Side-chain swaps in a minibinder against a MoaD/ThiS family protein

The starting design was a 76-residue helical minibinder, set with its first and third helices against strands and loops of a MoaD/ThiS family protein from Alphaproteobacteria. Nothing was measured: all structures and binding effects were computed.

Target sequence: MPRIRFTSNLARHLAAPELTAEGGTVREALDDALADEALLRSYVLDEQGRLRRHVTIFLDGAMITDRRGLSDAVTRDTEIYVLQALSGG

Starting binder: EEEEEEEEEELEDALRIVTDNLNAMVEARKRAAAAGDEDAGGLTAAKIRRARELLRRARKERSKKLLGEVAKLLFS

Co-folded model of the target and the binder:
């Protein structure tokens, strides 16, 4: 199962340091992992399911290539890192 | 040309996001050390130095690959 890890300001809302998910793309993995995490989902995705501008994702240390569709492929060994910008003000 | 502009914006946003997170981890480590908890803070001093060096290079070279190496250090 791909593993999804979040920066600490997001991860504080989780009982475990990471989520696991099913899916073959970034979108599928996020939708699966965040299905029961509505607040965290709202911090990562907007109401149209698009990745928020202040959030970025890396797959095994590579930036994703399709931010709009989140169609980048993942496997069960993929480490998905989700980072958000902290408040600038 | 639009795709190139979007890619540059995405890289700038990612650089800012990674920079913000690294700085926050450095500050958390400083606060823990000031409180006498030298083992707290997540990242070691060696990892922080390496992450800052890689981030500086990623920004100068506009390298998504180097930025990804910084991200891996943040989650190590």
């Amino acid at each position: 199962m791909p593993r999804i890890r979040f920066t600490s300001n997001l991860a504080r809302h989780l009982a475990a340091p990471e989520l696991t998910a099913e899916g073959g793309t970034v979108r599928e993995a996020l939708d699966d992992a965040l299905a029961d995490e509505a607040l965290l989902r709202s911090y990562v995705l907007d109401e149209q399911g698009r990745l928020r501008r202040h959030v970025t994702i890396f797959l095994d240390g590579a930036m994703i290539t399709d931010r709009r569709g989140l169609s980048d492929a993942v496997t069960r060994d993929t480490e998905i890192y989700v980072l958000q910008a902290l408040s600038g003000g | 040309e639009e795709e190139e502009e979007e890619e540059e914006e995405e890289l700038e946003d990612a650089l800012r996001i990674v920079t913000d997170n690294l700085n926050a981890m450095v500050e958390a480590r400083k606060r823990a050390a000031a409180a006498g908890d030298e083992d707290a803070g997540g990242l070691t001093a060696a990892k922080i130095r390496r992450a800052r060096e890689l981030l500086r290079r990623a920004r100068k070279e506009r390298s998504k690959k180097l930025l990804g190496e910084v991200a891996k250090l943040l989650f190590s």

On helix 1, binder I17 lay against target H54, V55, T56, L83, Q84 and A85, while binder D13 formed a salt bridge with target R53. On helix 3, binder L67 and A71 rested on target F58, and binder F75 sat among target R5, F6, T7, Y81 and L83. Each mutant was made from the parent, meaning the best design so far, and compared with it.

Mutant 1. With D to S at position 20 and K to S at position 64, predicted binding was on par with the parent. Binder D20 had only grazed target A85 and L86, whereas serine rested on A85 and hydrogen-bonded to the L86 backbone. Binder S64 kept lysine's contact with target M63, and binder N21 gained a hydrogen bond to target T7. The new bonds brought no net benefit.

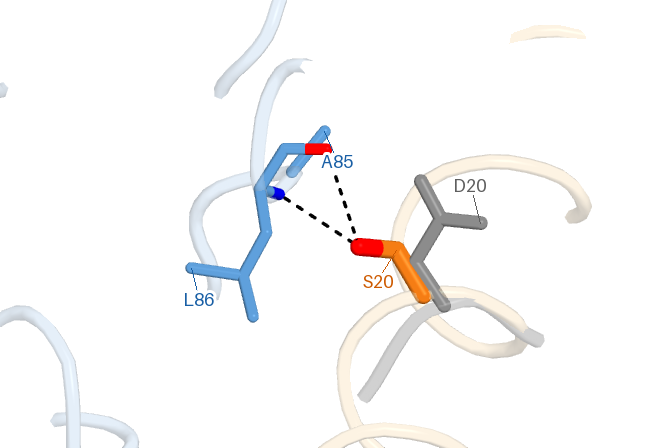
D to S at position 20 beside target A85 and L86, with the old side chain gray, the new one orange and target residues blue. Each close-up shows one of several predicted models, with close polar atoms joined by dashes; the text counts only contacts that most of the models share.

Mutant 2. Once L to N at position 74 and F to Y at position 75 were introduced, the binder was predicted to be weaker. Binder Y75 kept phenylalanine's neighbors but traded a backbone hydrogen bond with target R5 for one with target V82. Binder N74 lost leucine's light touch on target L83. Either swap may have put a polar group where a nonpolar one fitted better.

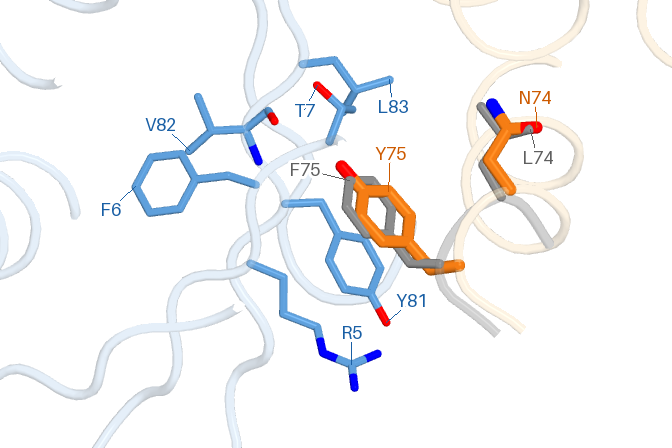
F to Y at position 75 and L to N at position 74, with target R5, F6, T7, Y81, V82 and L83.

Mutant 3. The binder was changed by E to N at position 10 and D to V at position 20, with no net effect on computed binding. Binder N10 lay against target R67 as glutamate had, suggesting that this contact needed no negative charge. Binder V20 settled on target A85, and binder D13 added packing against target R53.

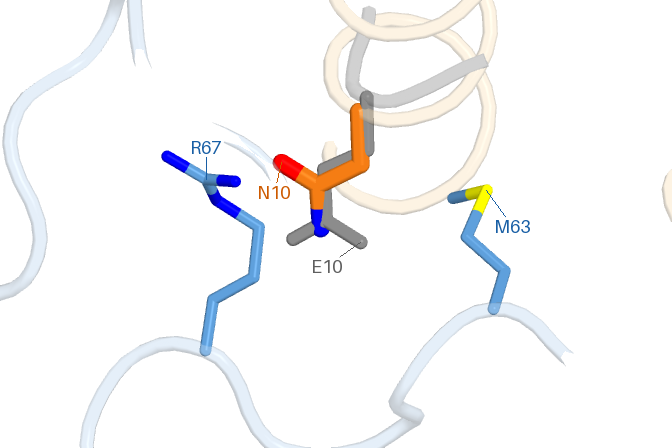
E to N at position 10, with target M63 and R67.

Mutant 4. Carrying G to S at position 68 and F to P at position 75, the binder fell far behind the parent in predicted binding. Binder P75 barely reached target Y81, giving up the aromatic ring's broad packing and the hydrogen bond to target R5. Proline also tends to disrupt helices. Binder S68 hydrogen-bonded to the target G61 backbone, but binder L67 came off target F58, so both swaps were suspect.

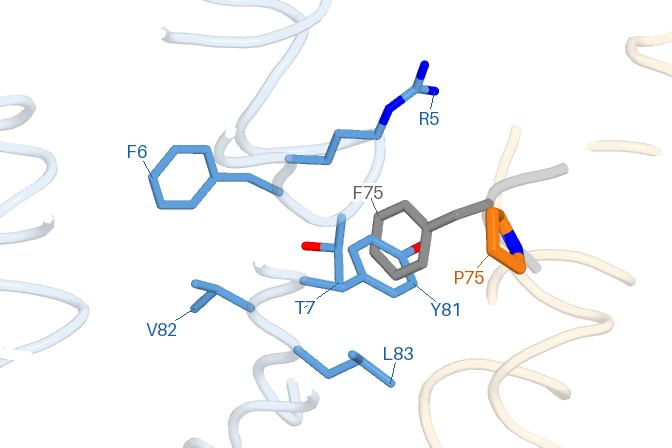
F to P at position 75, with target R5, F6, T7, Y81, V82 and L83.

Mutant 5. For L to H at position 67 and G to Q at position 68, the prediction was much looser binding. In the parent, binder L67 lay on target F58, and binder G68 skimmed target F58 and G61. The mutant could not be placed reliably on the target, so polarity and crowding at this nonpolar patch were only possible explanations.

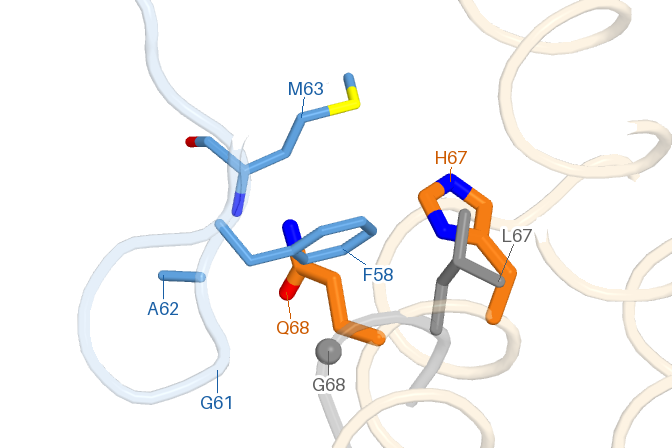
G to Q at position 68 and L to H at position 67, with target F58, G61, A62 and M63.

Mutant 6. After E to N at position 10 and G to F at position 68, the modelled binding was weaker. Binder N10 stayed on target R67 and had been tolerated in mutant 3, which pointed to F68. That ring reached target F58, D60, G61 and Y81, but binder K72 lost target G61. Bulk in place of glycine may have propped the helix away.

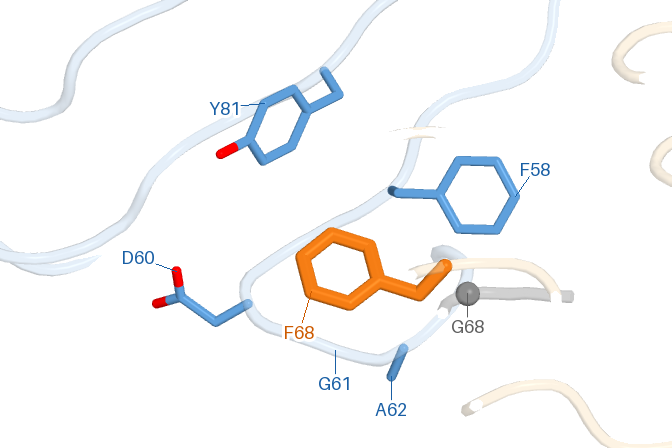
G to F at position 68, with target F58, D60, G61, A62 and Y81.

Mutant 7. The swaps were A to L at position 14 and N to H at position 21, and severe impairment of binding was predicted. Binder A14 had fitted against target T56 and M63, while binder N21 had touched target T7 and hydrogen-bonded to the target Q84 backbone. Larger residues may have overfilled either site, but no trustworthy arrangement emerged to test this.

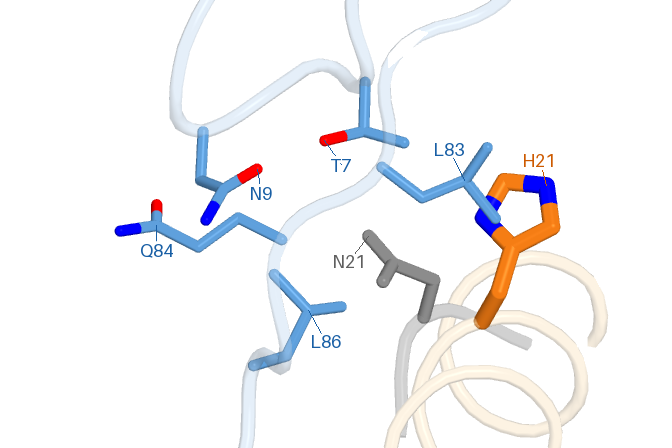
N to H at position 21, with target T7, N9, L83, Q84 and L86.

Mutant 8. Bearing A to T at position 14 and V to L at position 18, the binder matched the parent in predicted binding. Binder T14 kept target M63 and exchanged target T56 for F58. Binder L18 stayed on F58 as valine had, and binder E10 picked up M63. There appeared to be room for modest growth here.

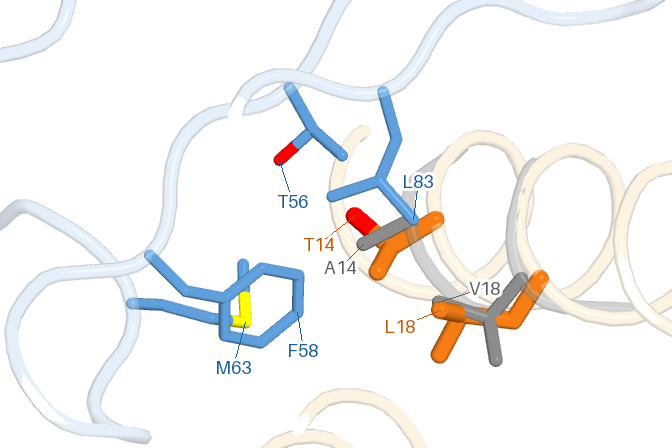
A to T at position 14 and V to L at position 18, with target T56, F58, M63 and L83.

Mutant 9. With D to T at position 13 and D to G at position 20, expected binding stayed level with the parent. Binder T13 only brushed target R53, and binder G20 only brushed target L86. The salt bridge from binder D13 therefore seemed dispensable, perhaps because water competes well for charges at an interface's edge.

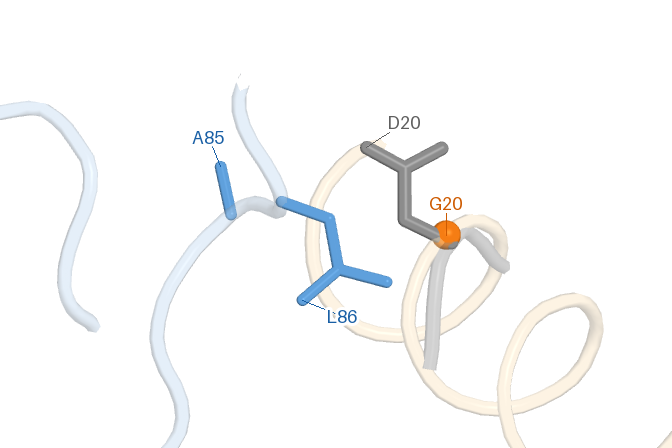
D to G at position 20, with target A85 and L86.

Mutant 10. Once E to L at position 2 and D to Y at position 20 were introduced, the binder was predicted to be tighter. Binder Y20 lay across target A85 and L86, covering nonpolar surface that serine, valine and glycine had not fully packed against. Binder position 2 made no lasting target contact either way, so tyrosine was the likelier contributor, though it was not tested alone. Both swaps were carried forward.

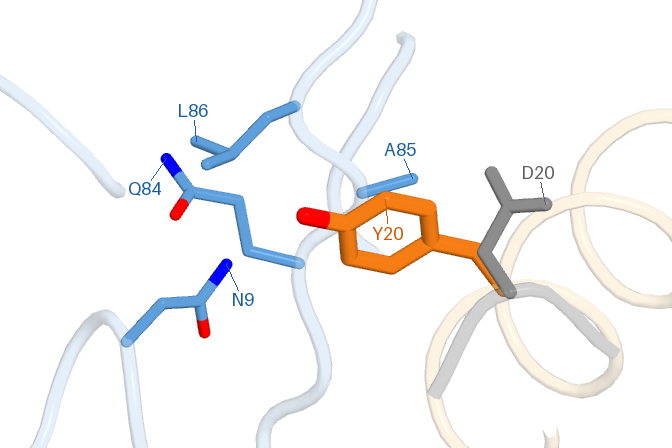
D to Y at position 20, with target N9, Q84, A85 and L86.

Mutant 11. The binder was changed by E to D at position 10 and A to Q at position 71, and computed binding suffered. Binder D10 gained a salt bridge with target R67. Binder Q71 reached beyond target F58 to Y81, but binder F75 lost target R5 and F6, including its hydrogen bond. The long polar glutamine may have displaced that neighboring ring.

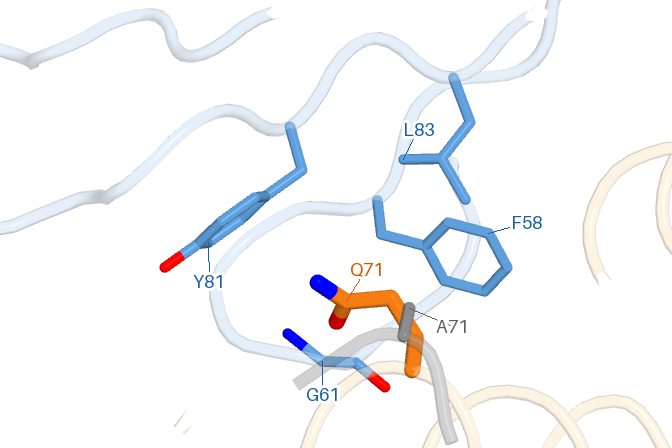
A to Q at position 71, with target F58, G61, Y81 and L83.

Mutant 12. Carrying A to V at position 71 and K to L at position 72, the binder outperformed the parent in predicted binding. Binder V71 touched target F58, Y81 and L83, where alanine had met only F58. Binder L72 extended lysine's contact with target G61 to D60 and Y81, although binder V18 left target F58. Compact hydrophobic side chains plausibly suited this aromatic surface, and the pair entered the parent together.

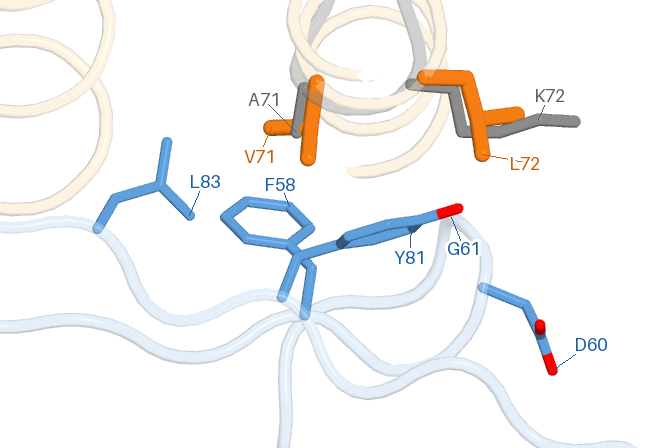
K to L at position 72 and A to V at position 71, with target F58, D60, G61, Y81 and L83.

Mutant 13. For K to L at position 64 and G to Q at position 68, the forecast was far looser binding. Binder L64 remained on target M63. Binder Q68 pressed against target F58, G61 and A62 and hydrogen-bonded to the M63 backbone, while binder L72 lost target D60. Again, a side chain at 68 may have disturbed a close fit despite adding contacts.

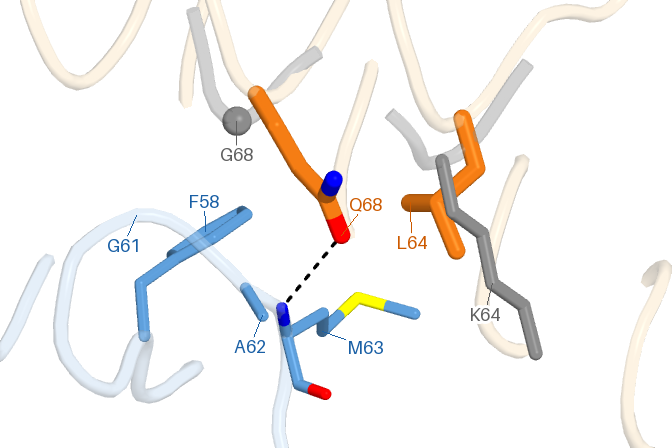
G to Q at position 68 and K to L at position 64, with target F58, G61, A62 and M63.

Mutant 14. After E to F at position 10 and I to Q at position 17, the modelled binding was much weaker. Binder F10 spread from target R67 onto T56, M63 and I64. Binder Q17 hydrogen-bonded to target H54 and T56 but lost isoleucine's packing on target L83 and Q84. Those bonds probably could not repay burying a polar amide, although F10 may have shared the blame.

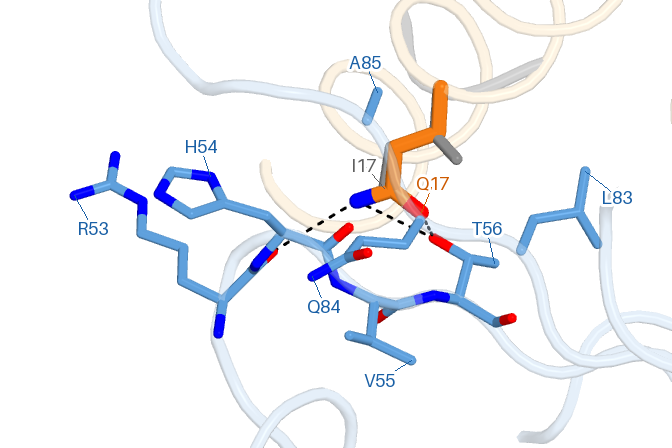
I to Q at position 17, with target R53, H54, V55, T56, L83, Q84 and A85.

Mutant 15. The swaps were Y to A at position 20 and G to S at position 68, and impaired binding was predicted. Binder A20 kept target A85 but lost L86. Binder S68 bonded to the target G61 backbone, while binder V71 shifted from target Y81 and L83 toward G61, and binder L72 left target D60. New packing by binder V18 and N21 did not make up for this, and either swap could have been responsible.

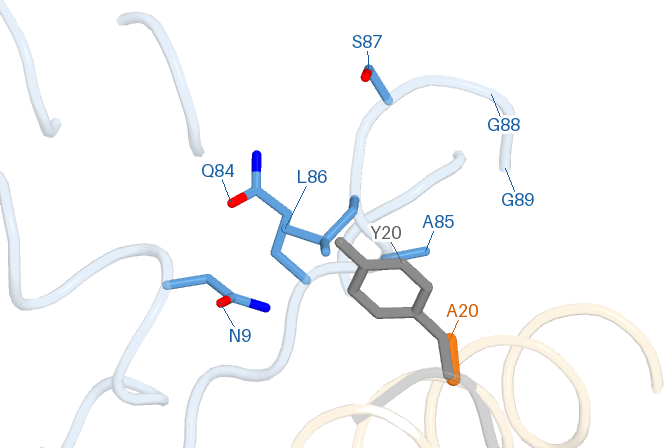
Y to A at position 20, with target N9, Q84, A85, L86, S87, G88 and G89.

Mutant 16. Bearing E to N at position 10 and L to I at position 74, the binder equalled the parent in predicted binding. Binder N10 again lay on target R67. Binder I74 lost leucine's faint contact with target L83, which suggested that this contact mattered little.

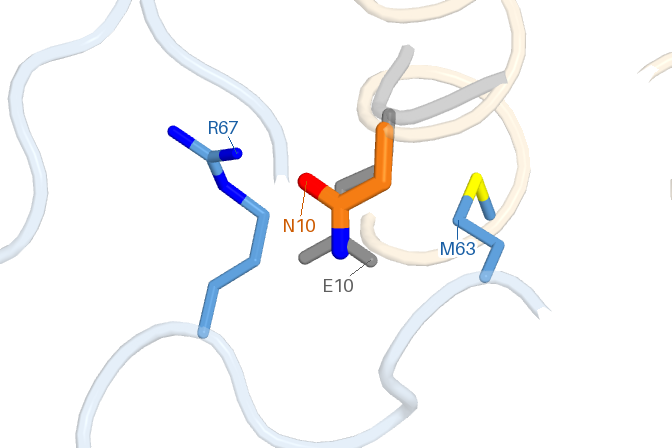
E to N at position 10, with target M63 and R67.

Mutant 17. With E to D at position 8 and E to D at position 10, expected binding was about the same as the parent's. Binder position 8 stayed clear of the target, and binder D10 formed its salt bridge with target R67 without evident benefit. Its tolerance here strengthened the case against Q71 in mutant 11.

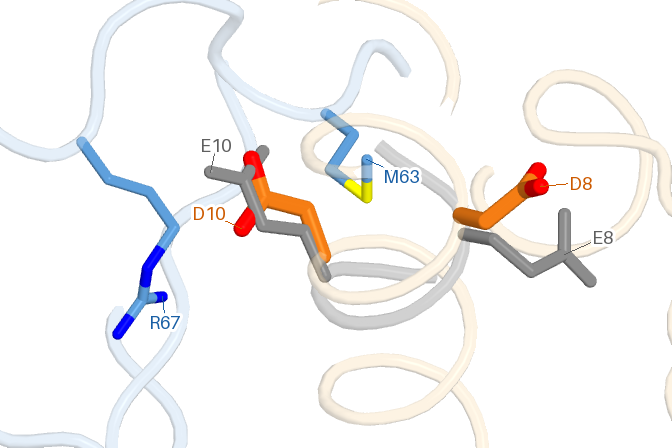
E to D at positions 10 and 8, with target M63 and R67.

Mutant 18. Once E to S at position 1 and E to N at position 10 were introduced, the binder was predicted to be tighter. Binder position 1 had no stable target contact before or after, and binder N10 simply retained target R67, as in earlier mutants that had not improved. The contacts did not explain the gain. Both swaps were kept.

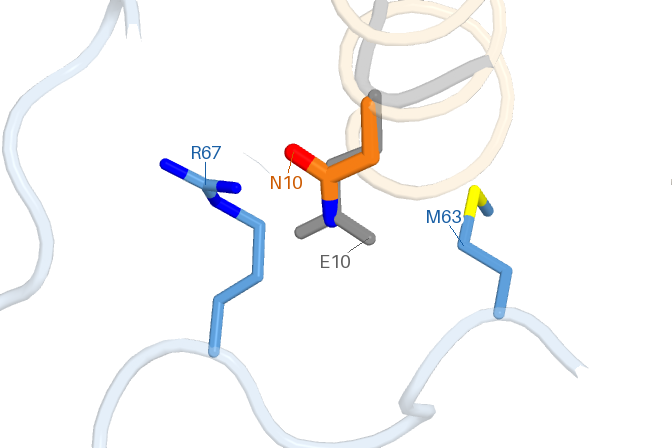
E to N at position 10, with target M63 and R67.

Mutant 19. The binder was changed by A to M at position 51 and K to A at position 64, with no net effect on computed binding. Binder position 51, on helix 2, remained away from the target. Binder A64 still touched target M63, and binder A14 gained target F58. As with serine earlier, a short side chain seemed sufficient at 64.

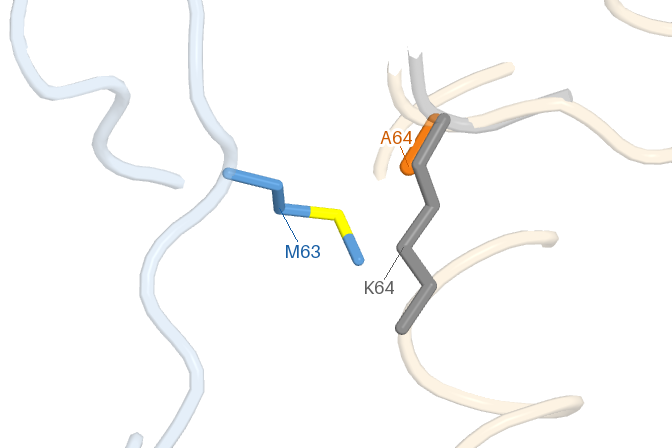
K to A at position 64, with target M63.

The best design was mutant 18, which combined S1, L2, N10, Y20, V71 and L72 and was predicted to bind far better than the start. Its confidently modelled interface also included a salt bridge between binder E6 and target R68, and placed binder R16 close to the like charge of target R53.

Final binder: SLEEEEEEENLEDALRIVTYNLNAMVEARKRAAAAGDEDAGGLTAAKIRRARELLRRARKERSKKLLGEVVLLLFS

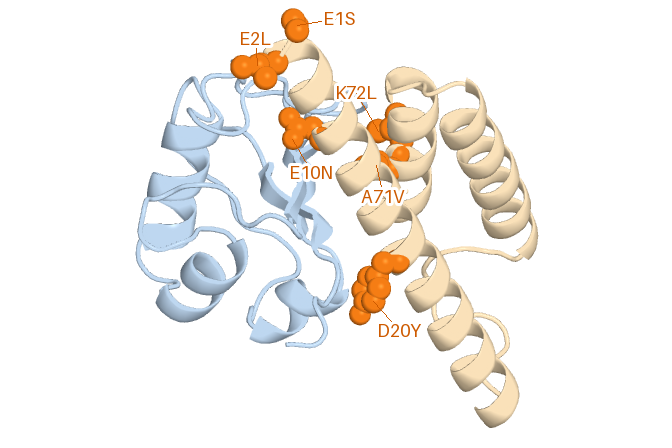
The whole final complex, with the target pale blue, the binder pale orange and side chains that differ from the start as orange spheres.

For this target, the predictions favored a close, largely hydrophobic fit, though paired swaps left individual contributions uncertain. On binder helix 1, they favored isoleucine at 17 against the surface around target T56 and L83, tyrosine at 20 over target A85 and L86, a small residue at 14, and asparagine at 21 for the target Q84 backbone. On binder helix 3, they favored leucine at 67, valine at 71 and leucine at 72 around target F58 and Y81, with phenylalanine at 75 against target R5, F6 and T7.

The predictions also favored keeping glycine at binder position 68, since every mutant with a side chain there fared worse. Polar replacements at binder positions 17, 67, 71 and 75, proline at 75, and leucine at 14 paired with histidine at 21 all appeared in disfavored designs. Binder positions 10, 13 and 64 were more forgiving, and extra hydrogen bonds or salt bridges did not reliably improve predicted binding.